Side-chain edits to a minibinder against a putative phage morphogenesis protein

The target was an HK97-gp10 family putative phage morphogenesis protein from Oscillospiraceae.

Target sequence: MAKFTVAGLDDVQEAMLRRDKATMEAVPEMLKAGGEVIKSAFQEETAKLNSTGRGTGALTASIKVSAVKERDGGKFVEIAPTGTDRHGVRNAEKGFVLNYGRSNMPARPWFTAANAKAADKATEEMRRVWEEKQNGR

Starting binder sequence: SVLLAEPRFFNAEDPADPKPRDSITLRIRDFDSLEDARAYLEKKRAYLASPAVQAFLRRYPGMPDPRPEVDAALAEVRRALAR

Computed backbone of the complex, before any changes:
């Protein structure tokens, strides 16, 4: 299940409104750390599919956390399968089809499962990194 | 500033031609106010209702409609604005 979070790190949100230097400097590190939690969940769930012998190792290996990017006044990372296989098929499309299935193939909902378990953990990890930066660690 | 975590179900690099891609965008946005966060979510909801996205959803009927999740986030922002 997809989830949008608007609030949830209230102390971080307040510090950003004050333009707190330590909080603003922590943002790239928070995003990278949260992204690694999500990447690990993607890799764990796609690796479970490897028992089918479909070459899901290539899909698992293709999952990356992007560099920190900036758009429309915000900073972000993206966590997704990247690149193409040796046949020119996008790994992102292969993962999508595995998750939702086709008329002749049952769904194997690796993304849905990973999303359900990773979103809160990523938020917790970002808070932990933020707290370390506030404490000078 | 408003912290957003956004599951994405397609690549909208070309808004007229979304491509299948399950991803999570983990975003920290520097909104000046909750009103700006509401405006962002309303724009996102309008895009999800657009002909391009509706055609994508019809092509991939196993994919859940993302609009209820955006509506839930809008409700949270609206409650915060009412305080």
């Amino acid at each position: 299940m997809a989830k949008f979070t608007v609030a949830g790190l209230d102390d971080v949100q307040e510090a950003m409104l004050r333009r707190d230097k330590a909080t603003m400097e922590a943002v790239p590190e928070m995003l990278k750390a949260g992204g690694e939690v999500i990447k690990s969940a993607f890799q764990e769930e796609t690796a479970k599919l490897n028992s089918t012998g479909r070459g899901t190792g290539a899909l698992t290996a293709s999952i990356k956390v992007s560099a920190v990017k900036e758009r429309d006044g915000g900073k972000f990372v993206e966590i997704a399968p990247t690149g193409t296989d040796r046949h020119g098929v996008r790994n992102a499309e292969k993962g999508f089809v595995l998750n939702y299935g086709r008329s002749n193939m049952p769904a194997r909902p690796w993304f849905t499962a990973a999303n359900a378990k990773a979103a809160d953990k990523a938020t917790e990890e970002m808070r932990r990194v933020w707290e370390e930066k506030q404490n000078g660690r | 500033s408003v912290l957003l975590a956004e599951p994405r179900f397609f690549n909208a690099e070309d808004p007229a031609d979304p491509k299948p891609r399950d991803s999570i965008t983990l975003r920290i946005r520097d909104f000046d106010s909750l009103e700006d966060a509401r405006a962002y979510l309303e724009k996102k909801r309008a895009y999800l209702a657009s002909p391009a996205v509706q055609a994508f959803l019809r092509r991939y009927p196993g994919m859940p409609d993302p609009r209820p999740e955006v509506d839930a986030a809008l409700a949270e922002v609206r409650r915060a604005l009412a305080r």

All structures and outcomes below are computed predictions, and none was tested experimentally.

According to the structural model, L26Q+I28K greatly decreased binding. In the starting design, the first baseline, both residues lay on the binder's second strand, L26 against target L31, G34 and M126, and I28 against target V27, M30 and L31. The candidate could not be placed reliably, probably because polar side chains suited this hydrophobic surface poorly, and it was discarded.

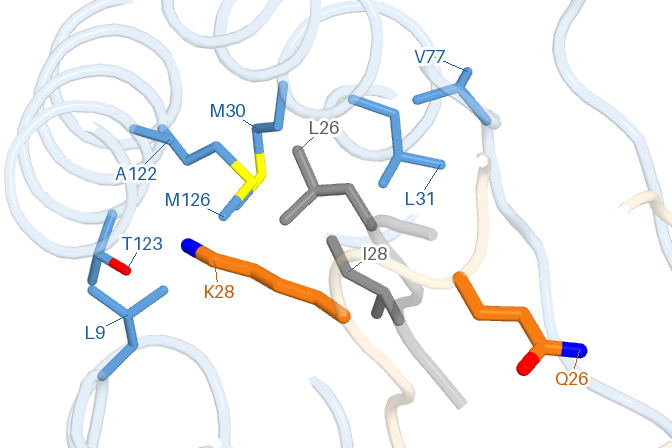
L26Q+I28K laid onto the earlier pose near target M30, L31, V77 and M126, with old side chains gray, new ones orange and target residues blue. These views use one predicted model apiece and draw its polar contacts as dashes; only those that persist from model to model count as bonds in the text.

The predicted effect of P7R+D22N was stronger binding. On the binder's first strand, P7 had rested against target A2 and K3. In the shifted pose, R7 formed a salt bridge and backbone hydrogen bonding with target D11, and a hydrogen bond to target N115. Loop residue 22 kept target F96 and added W110 and F111. Replacing proline freed a backbone NH, and a neutral amide may have suited the aromatic patch better than a carboxylate, but neither edit was isolated. This candidate became the baseline.

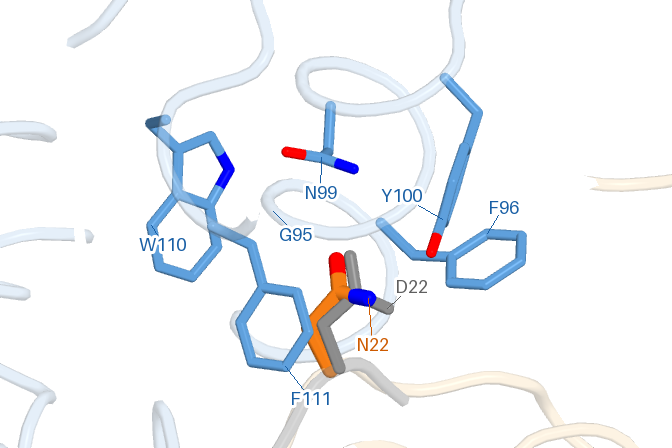
D22N beside target F96, W110 and F111.

With I24V+T25V, the binder was predicted to bind about as before. On the second strand, V24 kept the hydrophobic contacts with target I38, F42 and F111 but no longer reached N115, while V25 added target E78 to its contact with F76. The strand stayed paired with target I79, and the baseline was retained.

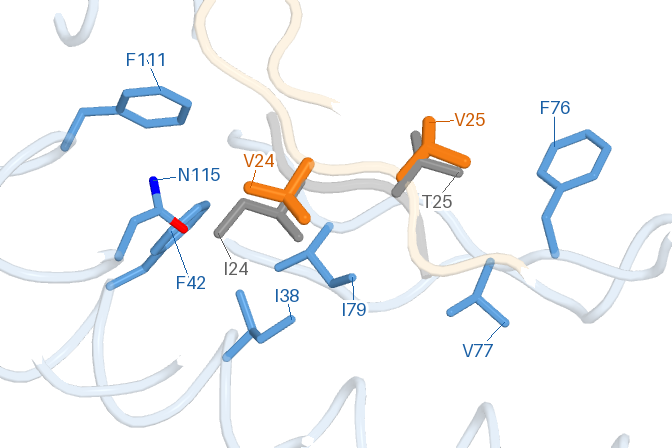
I24V+T25V among target I38, F42, F76, I79 and F111.

After Y60H, the predicted affinity was about the same. Binder loop residue Y60 had leaned against target F96 and Y100, whereas the smaller, more polar histidine made no persistent contact. This aromatic contact apparently contributed little, and the edit was not kept.

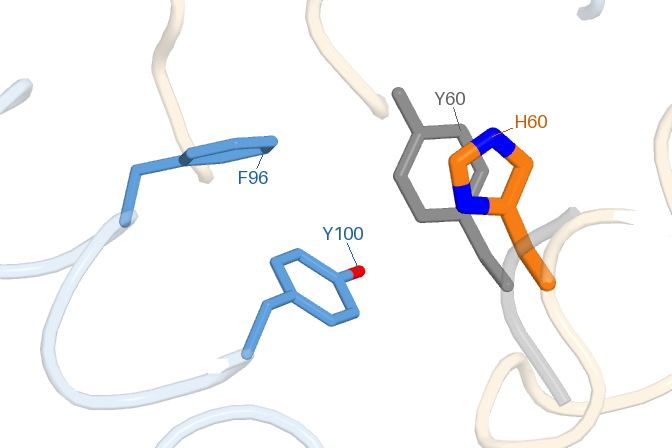
Y60H near target F96 and Y100.

Another edit at this position, Y60F, did not appreciably change modelled binding. The pose moved, but phenylalanine still met target F96 and Y100, suggesting that the tyrosine hydroxyl was dispensable. The baseline remained.

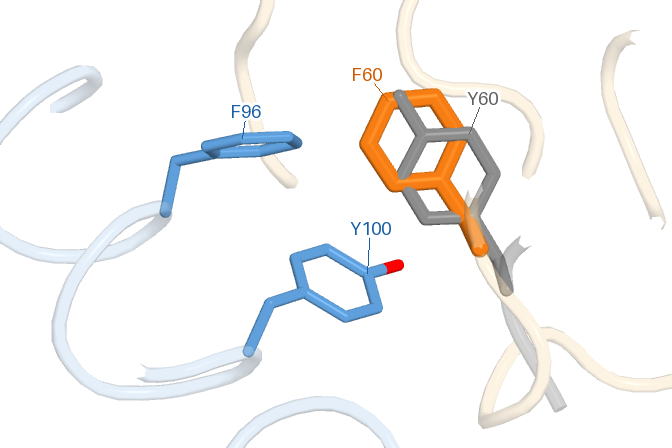
Y60F near target F96 and Y100.

Once L3Y+R27P was introduced, the design became a weaker binder in the model. First-strand residue 3 moved from target T23 and M24 to F4 as the pose changed. R27 had lain against target G74 and F76, whereas P27 only grazed K75 and F76. Proline lacks a backbone NH and may have distorted the second strand, although L3Y could also have contributed. Both edits were dropped.

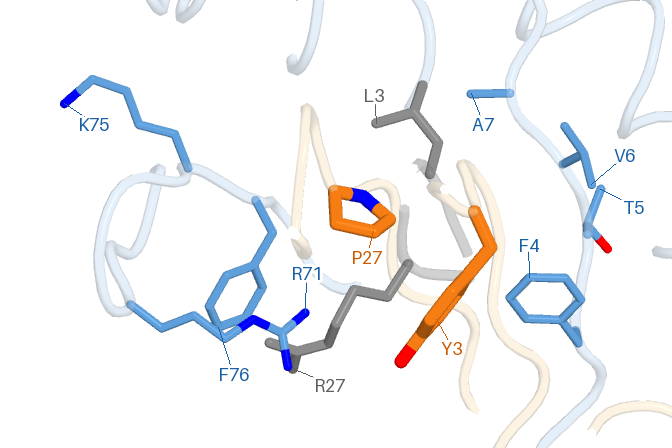
L3Y+R27P with the old binder laid onto the new pose, near target F4, R71, K75 and F76.

According to the structural model, D14H+L41A left binding essentially unaffected. Binder loop residue 14 had no lasting target contact in either form, and residue 41, on the first helix, exchanged a marginal contact with target V12 for one with F4. Both sites appeared peripheral, and neither edit was kept.

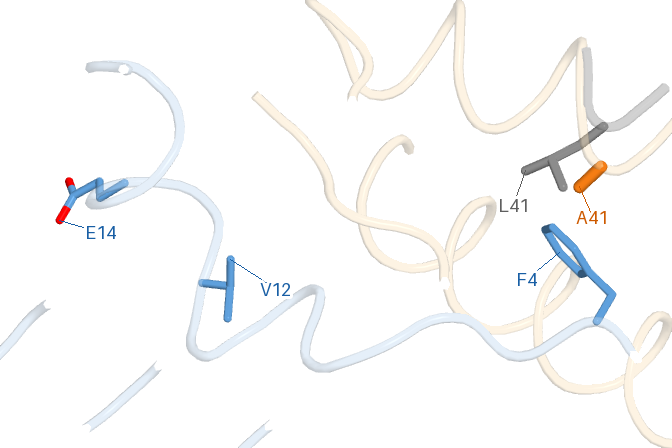
L41A near target F4, V12 and E14.

The expected effect of E6K+E76R was that binding became neither stronger nor weaker. First-strand residue 6 remained at the fringe, brushing target A7 instead of D11 and V12. On the third helix, previously unengaged residue 76 hydrogen-bonded to the backbone of target D10. The binder's 20–22 loop gained contacts with target A92 and Y100, but binder D17 lost its salt bridge to target R90. These changes may have cancelled, and the baseline stood.

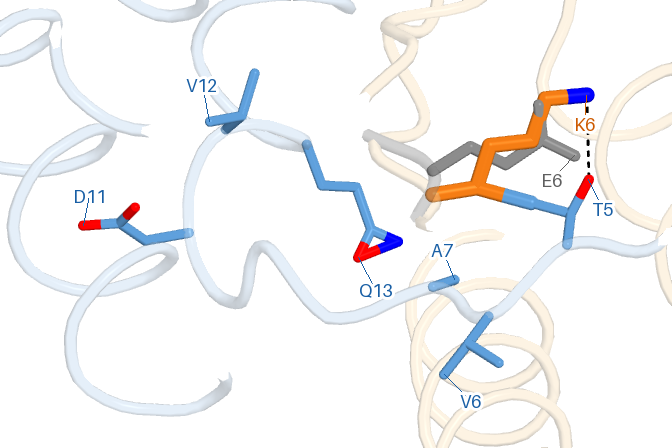
E6K near target A7, D11 and V12.

With I24V alone, the binder was predicted to bind the target more readily. Valine again kept target I38, F42 and F111 and the pairing with I79, while giving up N115. As the pose adjusted, binder P20 met target Y100, and binder R21 and N22 hydrogen-bonded to target Y100 and A92, respectively. The smaller side chain may have let the strand settle better, although the same loop contacts had brought no gain with E6K+E76R. Comparison with I24V+T25V suggested that T25V had offset the benefit. This candidate became the baseline.

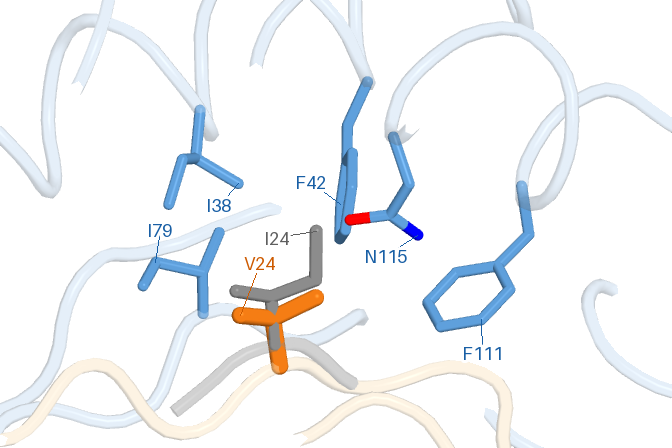
I24V among target I38, F42, I79, F111 and N115.

After R7K+R8L, the predicted affinity was lower. On the first strand, K7 kept target A119 but lost arginine's salt bridge and backbone pairing with target D11. R8 had touched target D10, whereas L8 made no stable contact. The 20–22 loop also lost its recent gains. Arginine's broad hydrogen-bonding group may have suited this acidic stretch better, but the edits were not separated, and both were discarded.

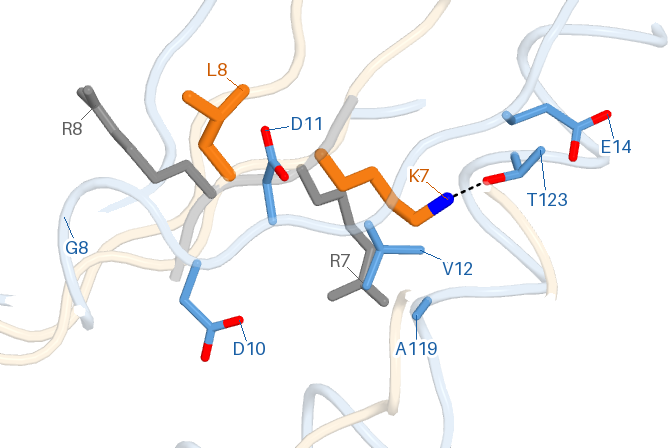
R7K+R8L near target D10, D11 and A119.

The next candidate, L26F+Y60F, hurt modelled binding. F26 kept its backbone pairing with target V77 and its contact with M126, but left L31 and G34 for I38 and A122. F60 still met target Y100. Because Y60F had been neutral on an earlier baseline, the likelier cause was an aromatic ring too bulky for the leucine site. The baseline was unchanged.

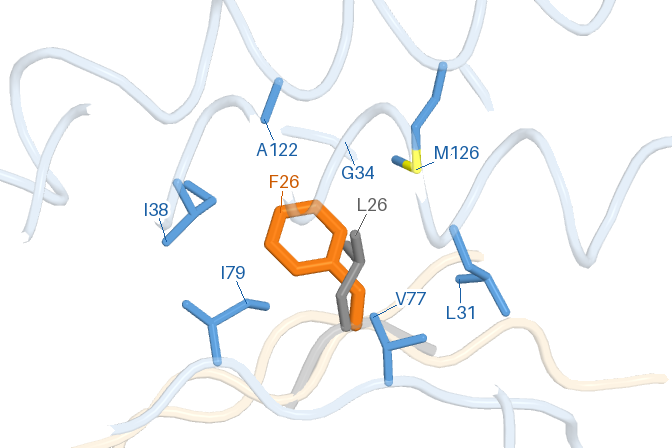
L26F among target L31, G34, I38, A122 and M126.

Once E6Y+E69L was introduced, the design became a weaker binder by prediction. Residue 6 moved from target V12 to K3, and third-helix residue 69 traded an unfavorable proximity to target D11 for contact with A2. Binder R7 lost target A119, and the 20–22 loop lost Y100. This rearrangement may have outweighed the relief of charge repulsion, and the candidate was set aside.

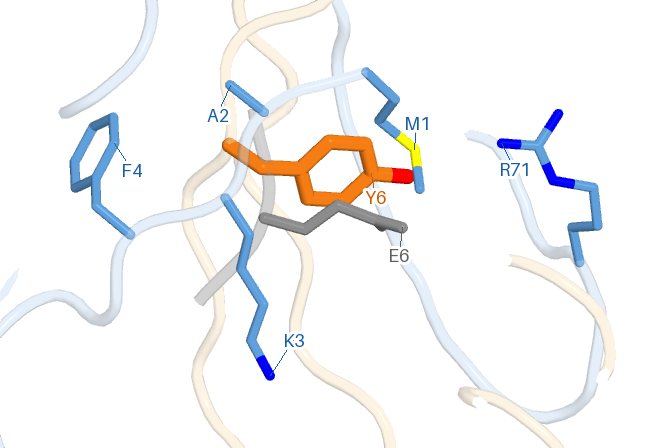
E6Y with the old binder laid onto the new pose, near target A2, K3 and F4.

According to the structural model, A5R+M63S decreased binding. First-strand A5 had only skimmed target V12, Q13 and M126, whereas R5 lay against M126 and hydrogen-bonded to T123. Loop residue 63 replaced light contacts with target Y100 and T112 by a hydrogen bond to Y100. These added contacts did not explain the loss, and neither edit was kept.

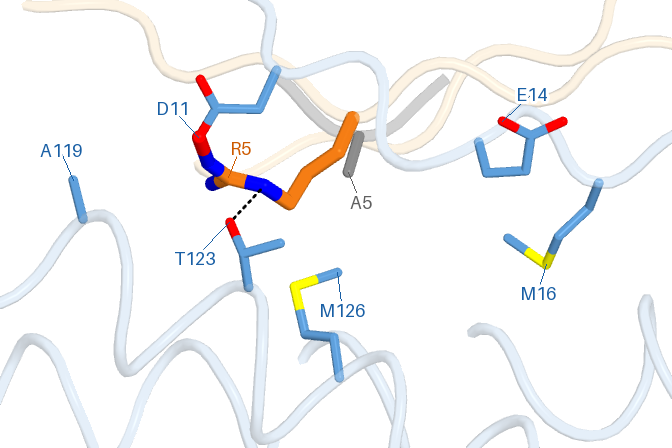
A5R near target T123 and M126.

The predicted effect of F9Y+K44R was tighter binding. Loop residue 9 moved from target D11 and F111 to N115, while first-helix residue 44 let go of target D10 and V12. In the new pose, binder R27 replaced an unfavorable approach to the charge of target R71 with hydrogen bonds to the backbone of R71 and D72. The benefit may therefore have been indirect, and could not be assigned to either edit. This candidate became the baseline.

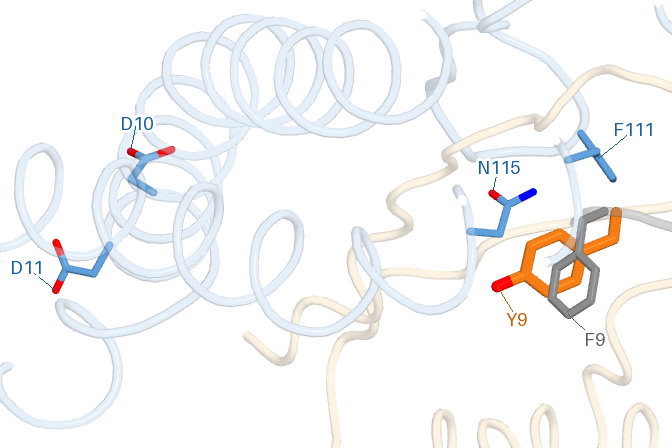
F9Y near target D11, F111 and N115.

With G62S, the binder was expected to bind much as before. This loop residue kept its backbone hydrogen bond to target T112, and serine added contact with target Y100. A small side chain seemed tolerated without benefit, so the baseline was retained.

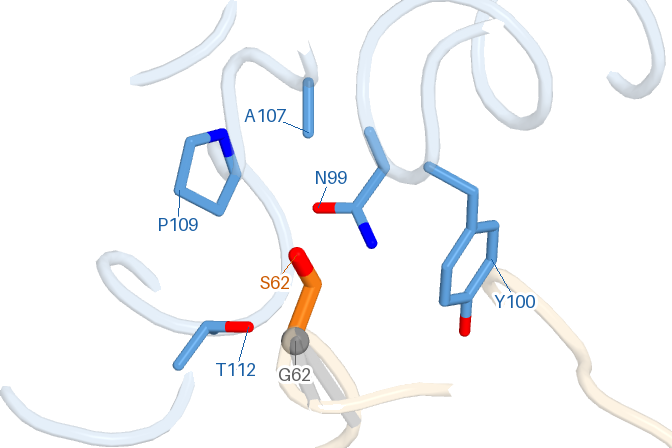
G62S near target Y100 and T112.

After A5V+Y40H, the computed affinity was lower. Residue 5 touched target M126 as either alanine or valine, and first-helix residue 40 made no sustained target contact in either form. The contacts did not account for the decline, although crowding at position 5 or poorer packing within the binder was possible. Both edits were dropped.

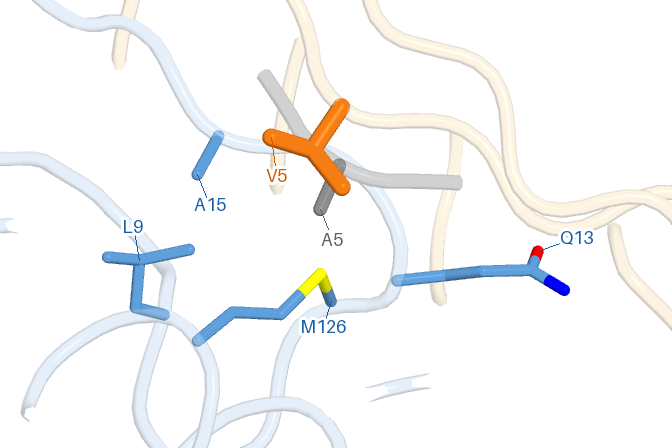
A5V near target L9, Q13 and M126.

The combination R8A+G62S hurt predicted binding. R8 had no persistent target contact in this baseline, and A8 only brushed target M1. S62 lost the hydrogen bond to target T112, and the 20–22 loop lost its links to target A92 and Y100. Since G62S alone had been neutral, R8A was implicated, perhaps indirectly or in combination with it. The baseline stood.

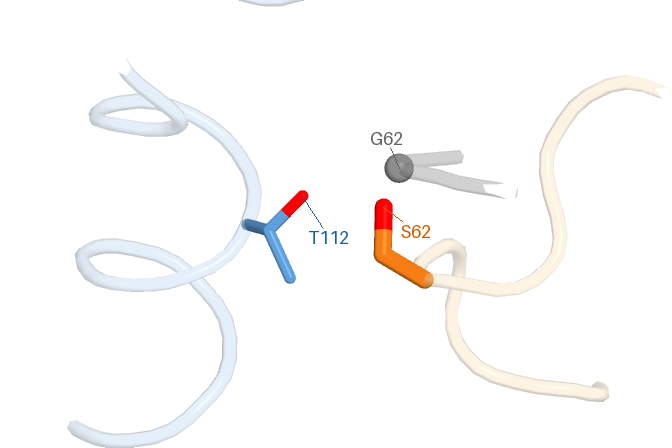
G62S, from the R8A+G62S candidate, beside target T112.

Once N22Q was introduced, the design was neither a tighter nor a weaker binder in the model. Glutamine kept target F96 and reached G95, W110 and F111, but gave up P81 and the hydrogen bond to the backbone of A92. The longer amide apparently traded one set of contacts for a comparable one, and it was not adopted.

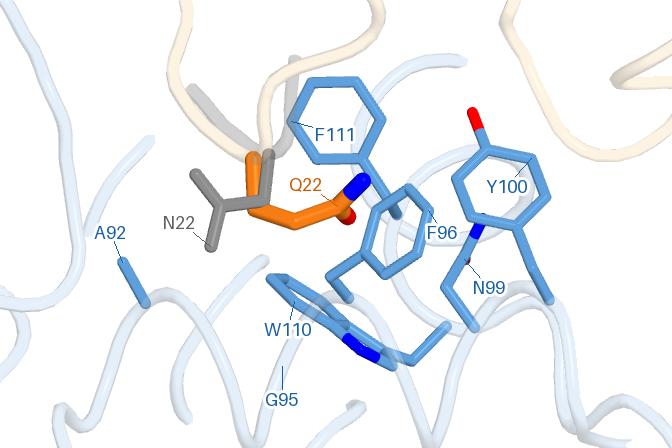
N22Q among target A92, G95, F96, W110 and F111.

The best design carried P7R+F9Y+D22N+I24V+K44R. It was predicted to bind far better than the starting design, with a confidently modelled interface.

Final binder sequence: SVLLAERRYFNAEDPADPKPRNSVTLRIRDFDSLEDARAYLEKRRAYLASPAVQAFLRRYPGMPDPRPEVDAALAEVRRALAR

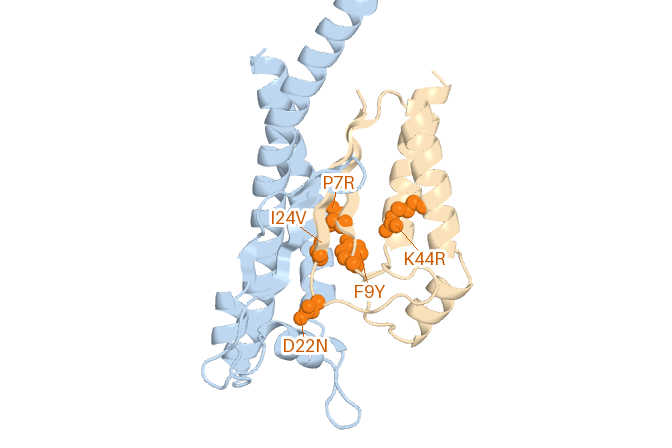
The final complex, with the target pale blue, the binder pale orange and side chains that differ from the start as orange spheres.

Overall, the predictions favored a binder strand whose residues 24, 26 and 28 paired with the backbone of target I79, V77 and K75 and presented aliphatic side chains. Valine suited position 24 against target F42 and F111, with leucine at 26 and isoleucine at 28 covering the surface around target L31. Around this core, the predictions favored a neutral amide at binder 22 beside target F96, and arginine at binder 7, which finally lay against target A119 and hydrogen-bonded to T123. Binder R21 and S23 engaged target E78, R27 bound the backbone of target R71 and D72, and the jointly introduced Y9 and R44 were retained. Binder positions 60 and 62 tolerated the single edits tried.

The predictions disfavored candidates with polar residues at binder 26 and 28, an aromatic ring at 26, proline at 27, larger residues at 5, or loss of R8, although all of these came from paired edits. Added contacts alone did not reliably improve predicted binding.